A binder for this DUF3116 family protein from Brevibacillus faced a largely helical site crowded with charge. Acidic and basic side chains lay side by side with few hydrophobic ones among them, so a residue that complemented one neighbor could easily repel the next.

Target sequence: MSLDYFDQIIKRLSREDLTVLEILRDRQATLAKSSMSMDKLQHESEMSRALLRKTVYRLNANYFIESEANNRNQSYFLTSYGDQALTKIKEIEGGI

Starting antibody Fv: VH: EVQLQESGPSLVKPSQTLSLTCSVTGDSIRIGRVSWIRKFPGNKLEYMGYIDSSGSTYYHPSLKSRISITRDTSKNQHYLQLSSVTTEDTATYYCANRMLSYWGEGTLVTVSA VL: DIVLTQSPATLSVTPGDSVSLSCRASQSVDDYLHWYQQKSHESPRLLIKYADELNSGIPSRFSGSGSGTDFTLSINSVETEDFGMYFCQQDAQRPPTFGGGTKLEIK

The two are predicted to dock like this:
């Protein structure tokens, strides 16, 4: 993934996207074994279930988070790309 | 490595406004929501409120009429203002991240005539 | 507001002892209960999240259990570095609230 492409994708992240990434980083959910369940993500983000599902689907499709499905539980953890995206968008906001 | 540091006057007179700054340094870009917490004499902790990366705030109901939490994203600084203070507002004030897993060192503010 | 009641207020032990600290909520907080340590002259340190999940970097001698209204923090074989204050905190409902703390001190 080129830096130009990455920067363009980061600028498209919604407030909901950033909220989920931020929660995962703050909870140190950065490995499959430390992934956060949908219930806890919903609790922390204060999103409707439908909105959260759309958000995590979008983030997972862009490799900013990964799913960890154990049985019927859906949980997610932050990838290094998700961490980089959050860092980069904060730099852009700080510069504005 | 994220670091948070509170700063501001250590002494405030009754009826004045207490104003504190939380400076975020190091890996400061990773901090989105900043919470303010205070610890009274006798080890009682109170969650005061937060501001998140969107600028949305939450305030403890008992403080709602007197509290303001703001930020300056270009400076990586967050601000707490508490108006009309009394001696009961004497406490150590902390800023922390969303999870309350990273805390500043705390700053003691004494309200006294 | 949800009131968290911690007991005992003070617990005096010798290094090597195993101890349990209690936190009781005035209404159910499910598993949205977290544990903190605060040593003298230090800021609070998150030990346990969601009742029983050990925070990264916390020694395995710490563990948490419980759900609903009754929660326990256990320290297996207390070390000298463990003395200080321990607080529980809930964020199941706003406002988030803290317990009154348990002081763990050397006998």
């Amino acid at each position: 993934m080129s830096l130009d492409y990455f920067d363009q994708i980061i600028k498209r992240l919604s407030r909901e996207d950033l909220t989920v990434l931020e929660i995962l980083r703050d909870r140190q959910a950065t490995l499959a074994k430390s992934s956060m369940s949908m219930d806890k993500l919903q609790h922390e983000s204060e999103m409707s279930r439908a909105l959260l599902r759309k958000t995590v689907y979008r983030l997972n499709a862009n490799y900013f988070i990964e799913s960890e499905a154990n049985n019927r539980n859906q949980s997610y953890f932050l990838t290094s790309y998700g961490d980089q995206a959050l860092t980069k968008i904060k730099e852009i906001e700080g510069g504005i | 490595e994220v670091q948070l540091q509170e700063s501001g006057p250590s002494l405030v007179k009754p009826s004045q406004t207490l104003s504190l700054t939380c400076s975020v340094t190091g890996d400061s870009i990773r901090i989105g929501r900043v919470s303010w917490i205070r610890k009274f004499p006798g080890n009682k902790l109170e969650y005061m409120g937060y501001i998140d990366s969107s600028g949305s705030t939450y305030y403890h109901p008992s403080l709602k009429s007197r509290i303001s939490i703001t930020r300056d994203t270009s400076k990586n600084q967050h601000y707490l203002q508490l108006s009309s203070v009394t001696t009961e507002d004497t406490a150590t004030y902390y800023c922390a991240n969303r999870m309350l897993s990273y805390w500043g060192e705390g700053t003691l503010v004494t309200v006294s005539a | 507001d949800i009131v968290l009641t911690q007991s005992p207020a003070t617990l005096s032990v010798t290094p090597g002892d195993s101890v349990s600290l209690s936190c009781r909520a005035s209404q159910s907080v499910d598993d949205y209960l977290h544990w903190y340590q605060q040593k003298s002259h230090e800021s609070p340190r998150l030990l346990i999240k969601y009742a029983d999940e050990l925070n990264s970097g916390i020694p395995s001698r710490f563990s948490g259990s419980g759900s609903g209204t009754d929660f326990t923090l256990s320290i297996n074989s207390v070390e000298t570095e463990d003395f200080g204050m321990y607080f529980c905190q809930q964020d199941a409902q706003r406002p988030p609230t803290f317990g009154g703390g348990t002081k763990l001190e050397i006998k």

All structures and outcomes here were computed, and none was measured in an assay. Numbering runs sequentially along each chain, not by an antibody scheme. Binder residues are marked heavy-chain or light-chain, and all others belong to the target.

The first step combined heavy-chain R98Q with light-chain Y50D+S56K. Heavy-chain Arg98, in CDR-H3, lay against Ile23 and Asp26 and hydrogen-bonded to the Glu44 backbone. In CDR-L2, light-chain Tyr50 rested on Lys40 and light-chain Ser56 grazed Gln28. The variant ranked worse than the start and could not be placed reliably. Losing a cation among acids may have hurt, but no swap could be blamed individually.

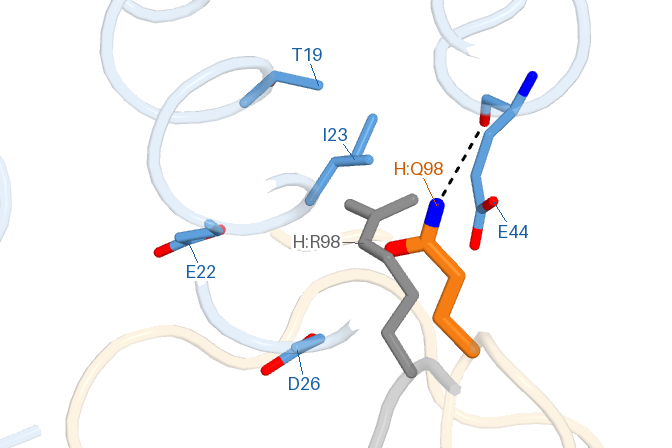
Heavy-chain R98Q near Glu22, Ile23, Asp26 and Glu44, with the old side chain gray, the new one orange and target residues blue. Only one of the repeated predictions is pictured each time, with dashes for its possible hydrogen bonds; the text goes by what most predictions agree on, which may be fewer bonds.

Next came heavy-chain N97W+R98H with light-chain Y50N, changing two of the same positions along with heavy-chain Asn97, which only brushed Asp26. This ranked far worse, with no dependable binding geometry. Histidine lacks arginine's reach and permanent charge, although the added tryptophan or missing tyrosine could equally have mattered.

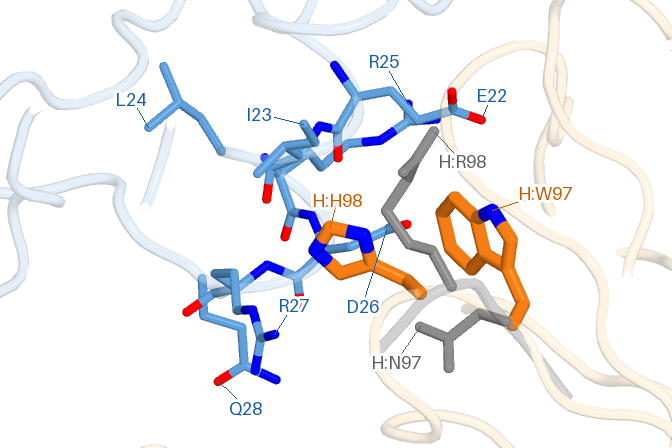
Heavy-chain N97W+R98H beside Glu22, Ile23, Asp26 and Arg27.

Heavy-chain S53P was then tried with light-chain D31F+Y50A. Heavy-chain Ser53, in CDR-H2, was marginally in contact with Glu22, while light-chain Asp31, in CDR-L1, formed a salt bridge to Lys40, the residue under light-chain Tyr50. The combination was predicted to be very harmful, and its pose was uncertain. Removing both an ion pair and a ring from Lys40 was one plausible cause.

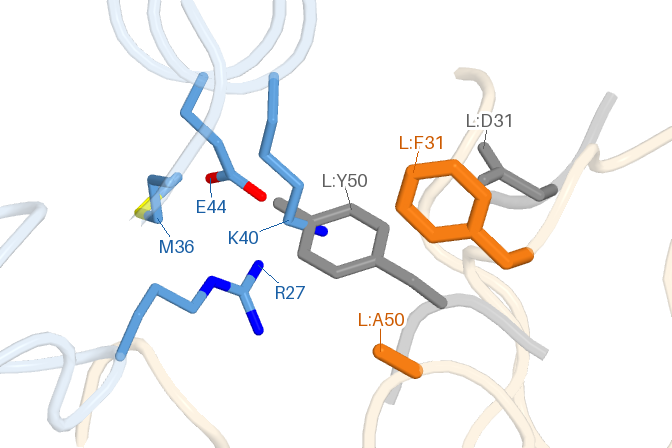
Light-chain D31F+Y50A near Arg27, Met36, Lys40 and Glu44.

Light-chain A92K altered a CDR-L3 alanine that scarcely reached His43. The ranking stayed about the same. The lysine was just as peripheral, apparently finding no partner for its charge, and the starting design was retained.

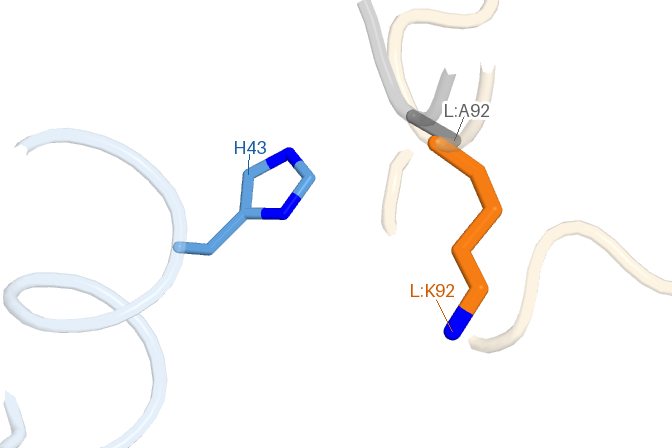
Light-chain A92K next to His43.

The following step was heavy-chain R30I+S54Q+M99Y. Heavy-chain Arg30, in CDR-H1, paired with Asp83 but also pressed against the like-charged Arg25. Heavy-chain Ser54 skimmed Arg15, and heavy-chain Met99 lay across Asp26 and Arg27. The variant ranked better and became the best design so far, carrying all three swaps forward.

The isoleucine now rested on Lys90, the glutamine hydrogen-bonded with Arg15 and Thr19, and the tyrosine extended the methionine's packing to Glu44. Arg27 also exchanged its salt bridge to light-chain Asp91 for one to light-chain Glu53. Relieved repulsion, new hydrogen bonds and broader packing could each have contributed.

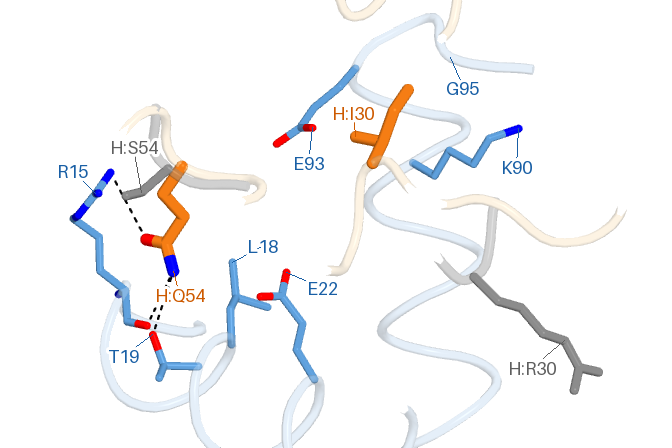
Heavy-chain R30I+S54Q with Arg15, Leu18, Thr19 and Lys90.

In that design heavy-chain Ser53 hydrogen-bonded to Glu22, and heavy-chain S53K put a long cation in its place. It ranked worse. The lysine did form a salt bridge with Glu22, but the pose shifted and heavy-chain Gln54 lost hydrogen bonds to Arg15 and Thr19. Accommodating the longer side chain probably cost more than the ion pair returned.

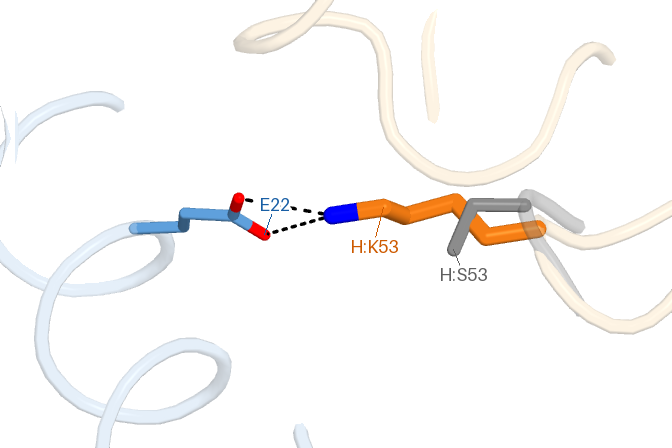
Heavy-chain S53K beside Glu22.

Heavy-chain Q54D replaced the glutamine bonded to Arg15 and Thr19 with a shorter acid. The prediction was that this did great harm. Aspartate paired with Arg15, but the hydrogen-bond network vanished, and heavy-chain Arg98 lost the salt bridges it had by then formed with Asp26 and Glu44. The position seemed to need glutamine's reach and its ability both to donate and to accept hydrogen bonds.

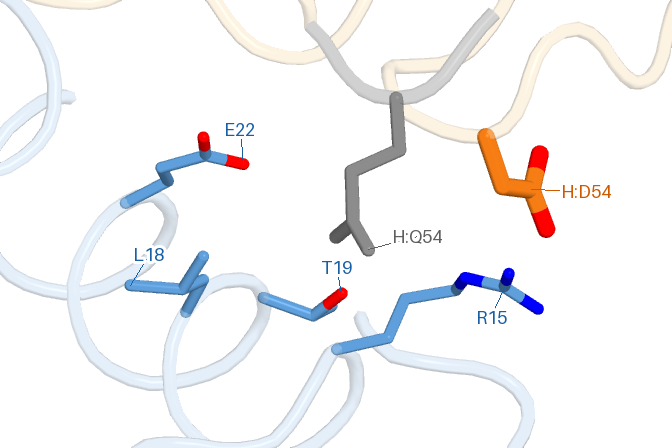
Heavy-chain Q54D among Arg15, Leu18, Thr19 and Glu22.

Light-chain Y32H changed the CDR-L1 tyrosine that packed against His43. Although it kept an aromatic ring, it ranked far worse, and no trustworthy pose emerged. The smaller, more polar imidazole presumably could not supply the same packing surface.

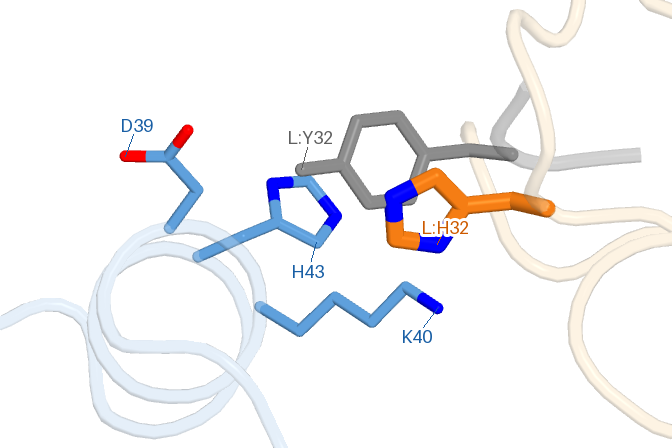
Light-chain Y32H near Asp39, Lys40 and His43.

Another step joined heavy-chain S28E+I31Y to light-chain Y32T. In CDR-H1, heavy-chain Ser28 had no persistent partner and heavy-chain Ile31 just reached Lys90, while light-chain Tyr32 still covered His43. The result ranked far below the best design so far, without a settled orientation. Losing the tyrosine may have been enough, though the heavy-chain swaps were not tested separately.

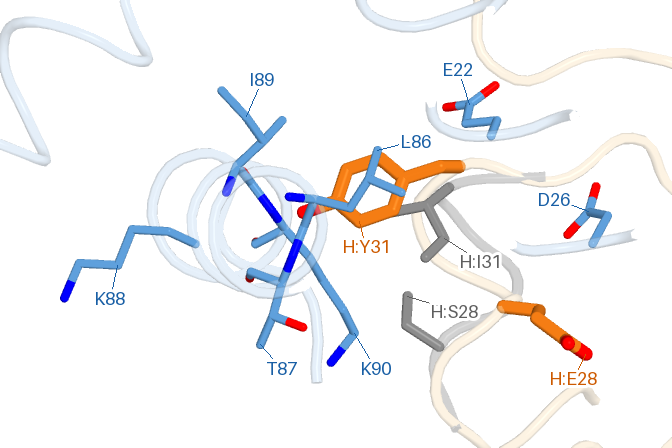
Heavy-chain S28E+I31Y near Asp26, Leu86, Thr87 and Lys90.

Light-chain Y50K addressed a ring that now lay against both Arg27 and Lys40. On its own, this swap was predicted to be very harmful, and the complex could not be modelled with confidence. An aromatic face suits cationic side chains, whereas lysine would repel them. Loss of that face was also common to the earlier aspartate, asparagine and alanine variants.

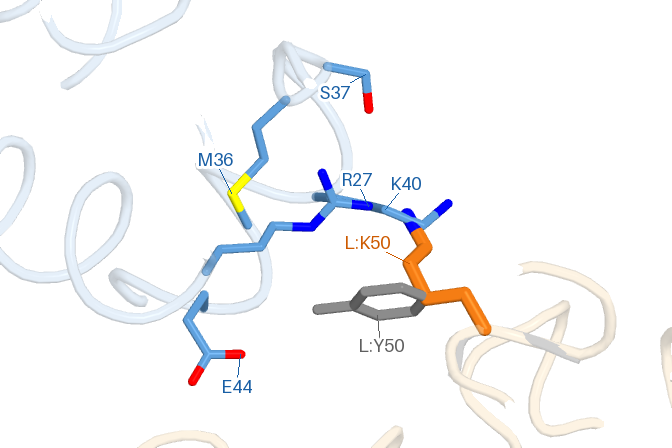
Light-chain Y50K with Arg27, Met36, Lys40 and Glu44.

Heavy-chain R98F exchanged the arginine that packed on Ile23 and bridged Asp26 and Glu44 for a hydrophobic ring. It ranked far worse and gave no reliable pose. Phenylalanine could offer packing but nothing to compensate the carboxylates, suggesting a need for positive charge that glutamine and histidine would also have met poorly.

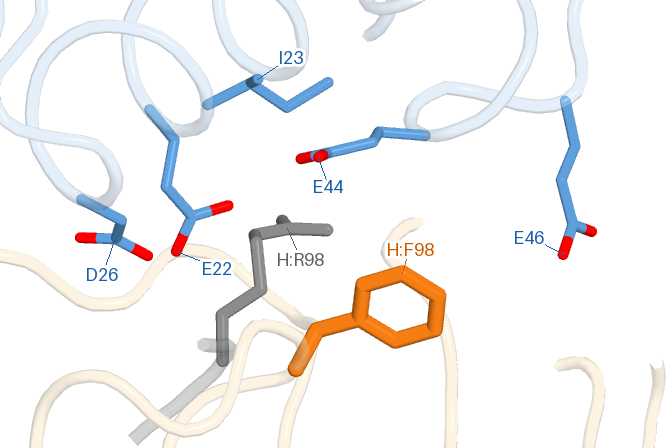
Heavy-chain R98F among Glu22, Ile23, Asp26 and Glu44.

Heavy-chain I31N was then combined with light-chain Y32S+K49D. Heavy-chain Ile31 lightly touched Lys90, light-chain Tyr32 sat on His43, and light-chain Lys49, a framework residue, grazed Arg27. Together the swaps were predicted to be very harmful, leaving the placement unresolved. This again fitted a need for the large ring at His43, without isolating it.

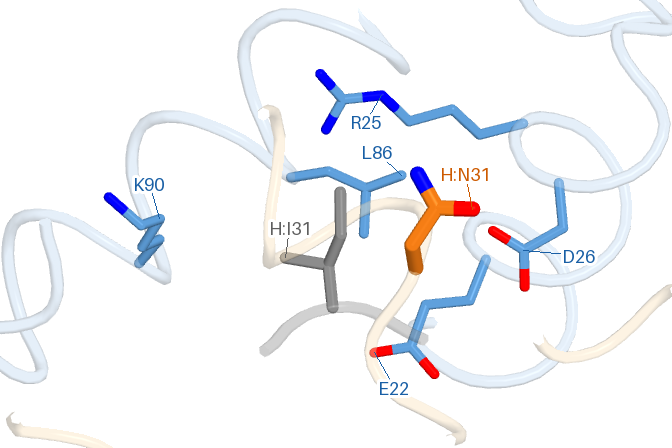
Heavy-chain I31N near Glu22, Arg25, Asp26 and Lys90.

Light-chain R94K changed the CDR-L3 cation that formed a salt bridge with Glu46. It ranked better and was carried into the best design so far. Lysine preserved the bridge, while heavy-chain Arg98 gained one with Glu22, heavy-chain Tyr99 hydrogen-bonded to the Ile23 backbone, and light-chain Tyr50 hydrogen-bonded to Arg27. The local contact did not explain the gain, but a smaller charged group may have let the other loops settle more closely.

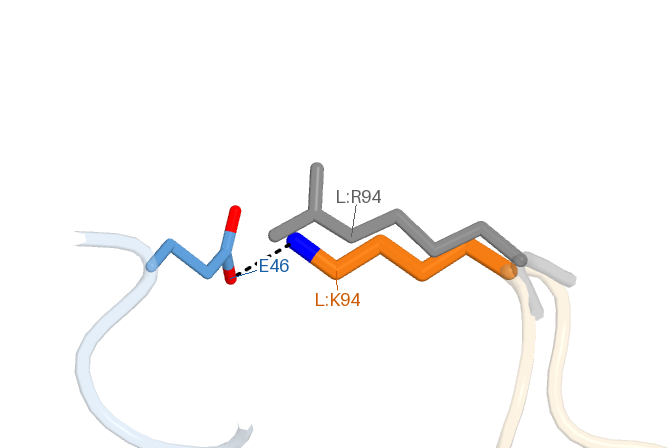
Light-chain R94K beside Glu46.

Heavy-chain D52Y removed a CDR-H2 acid sitting close to the like-charged Glu22. The variant ranked worse. The tyrosine hydrogen-bonded to Glu46 in a shifted pose, and heavy-chain Ser53 and heavy-chain Gln54 lost hydrogen bonds to Glu22 and Arg15, respectively. Displacing the loop likely outweighed any relief from repulsion.

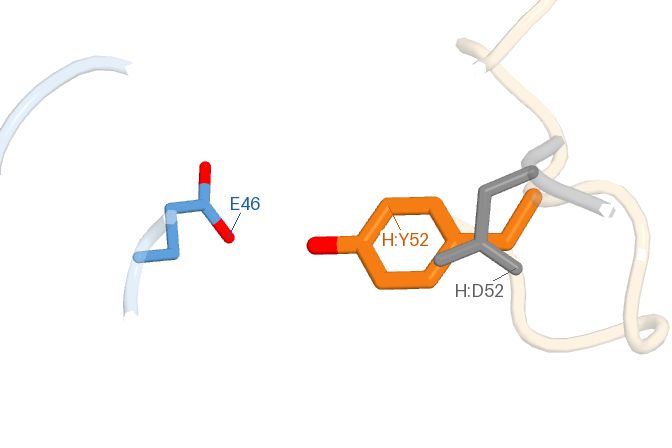
Heavy-chain D52Y with Glu46.

Heavy-chain S53G removed the serine side chain at a position that hydrogen-bonded to Glu22. This was predicted to be helpful, and the swap was kept. Glycine bonded to Glu22 through its backbone, although heavy-chain Gln54 gave up a hydrogen bond to the Arg15 side chain. A close backbone approach seemed to suit this spot, consistent with the poorer showing of bulky lysine and of the variant containing proline, which has no backbone NH.

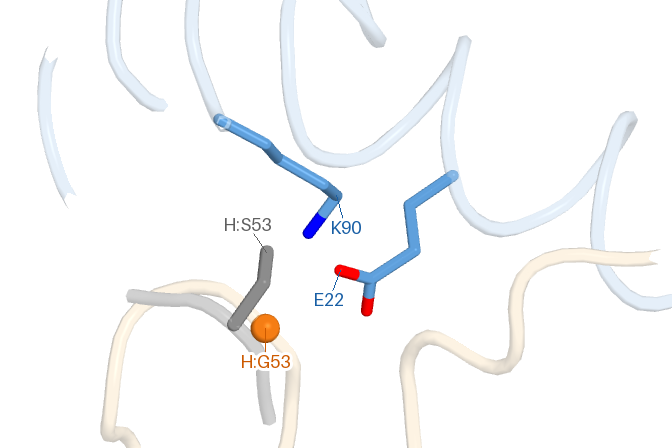
Heavy-chain S53G with Glu22 and Lys90.

The best design overall carried heavy-chain R30I+S53G+S54Q+M99Y and light-chain R94K. It ranked far better than the start, with a confidently predicted interface.

Final sequence: VH: EVQLQESGPSLVKPSQTLSLTCSVTGDSIIIGRVSWIRKFPGNKLEYMGYIDGQGSTYYHPSLKSRISITRDTSKNQHYLQLSSVTTEDTATYYCANRYLSYWGEGTLVTVSA VL: DIVLTQSPATLSVTPGDSVSLSCRASQSVDDYLHWYQQKSHESPRLLIKYADELNSGIPSRFSGSGSGTDFTLSINSVETEDFGMYFCQQDAQKPPTFGGGTKLEIK

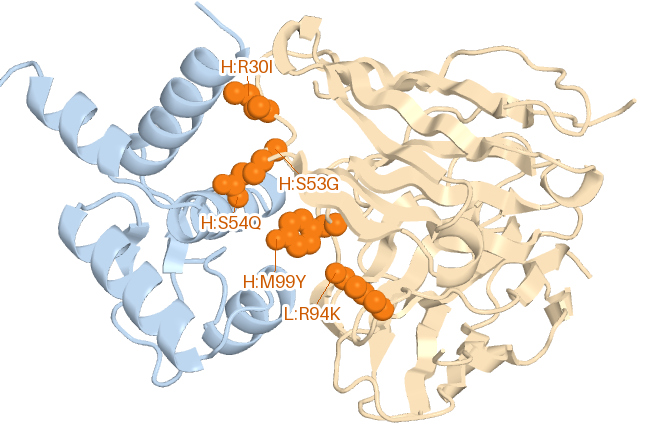
The final complex, with the target pale blue, the binder pale orange and side chains that differ from the start as orange spheres.

For this target, the predictions favored arginine at heavy-chain 98, reaching into the acidic cluster of Glu22, Asp26 and Glu44, and tyrosines at light-chain 32 and 50, covering His43 and the Arg27 and Lys40 pair. In CDR-H2 they favored glycine at heavy-chain 53, close to Glu22, and a long neutral amide at heavy-chain 54 for Arg15 and Thr19. Lysine was preferred to arginine at light-chain 94, opposite Glu46. Light-chain Asp31 and light-chain Glu53 supplied acids for Lys40 and Arg27, though neither was tested alone. Likewise, heavy-chain Ile30, finally resting on Arg25, and heavy-chain Tyr99, across Asp26, Arg27 and Glu44, were supported only as part of a combination.

The predictions argued against neutralizing the central arginine, replacing either light-chain ring, placing a cation between Arg27 and Lys40, or adding bulk at heavy-chain 52 and 53. Even on so charged a surface, a new salt bridge was not favored when it came at the expense of established hydrogen bonds.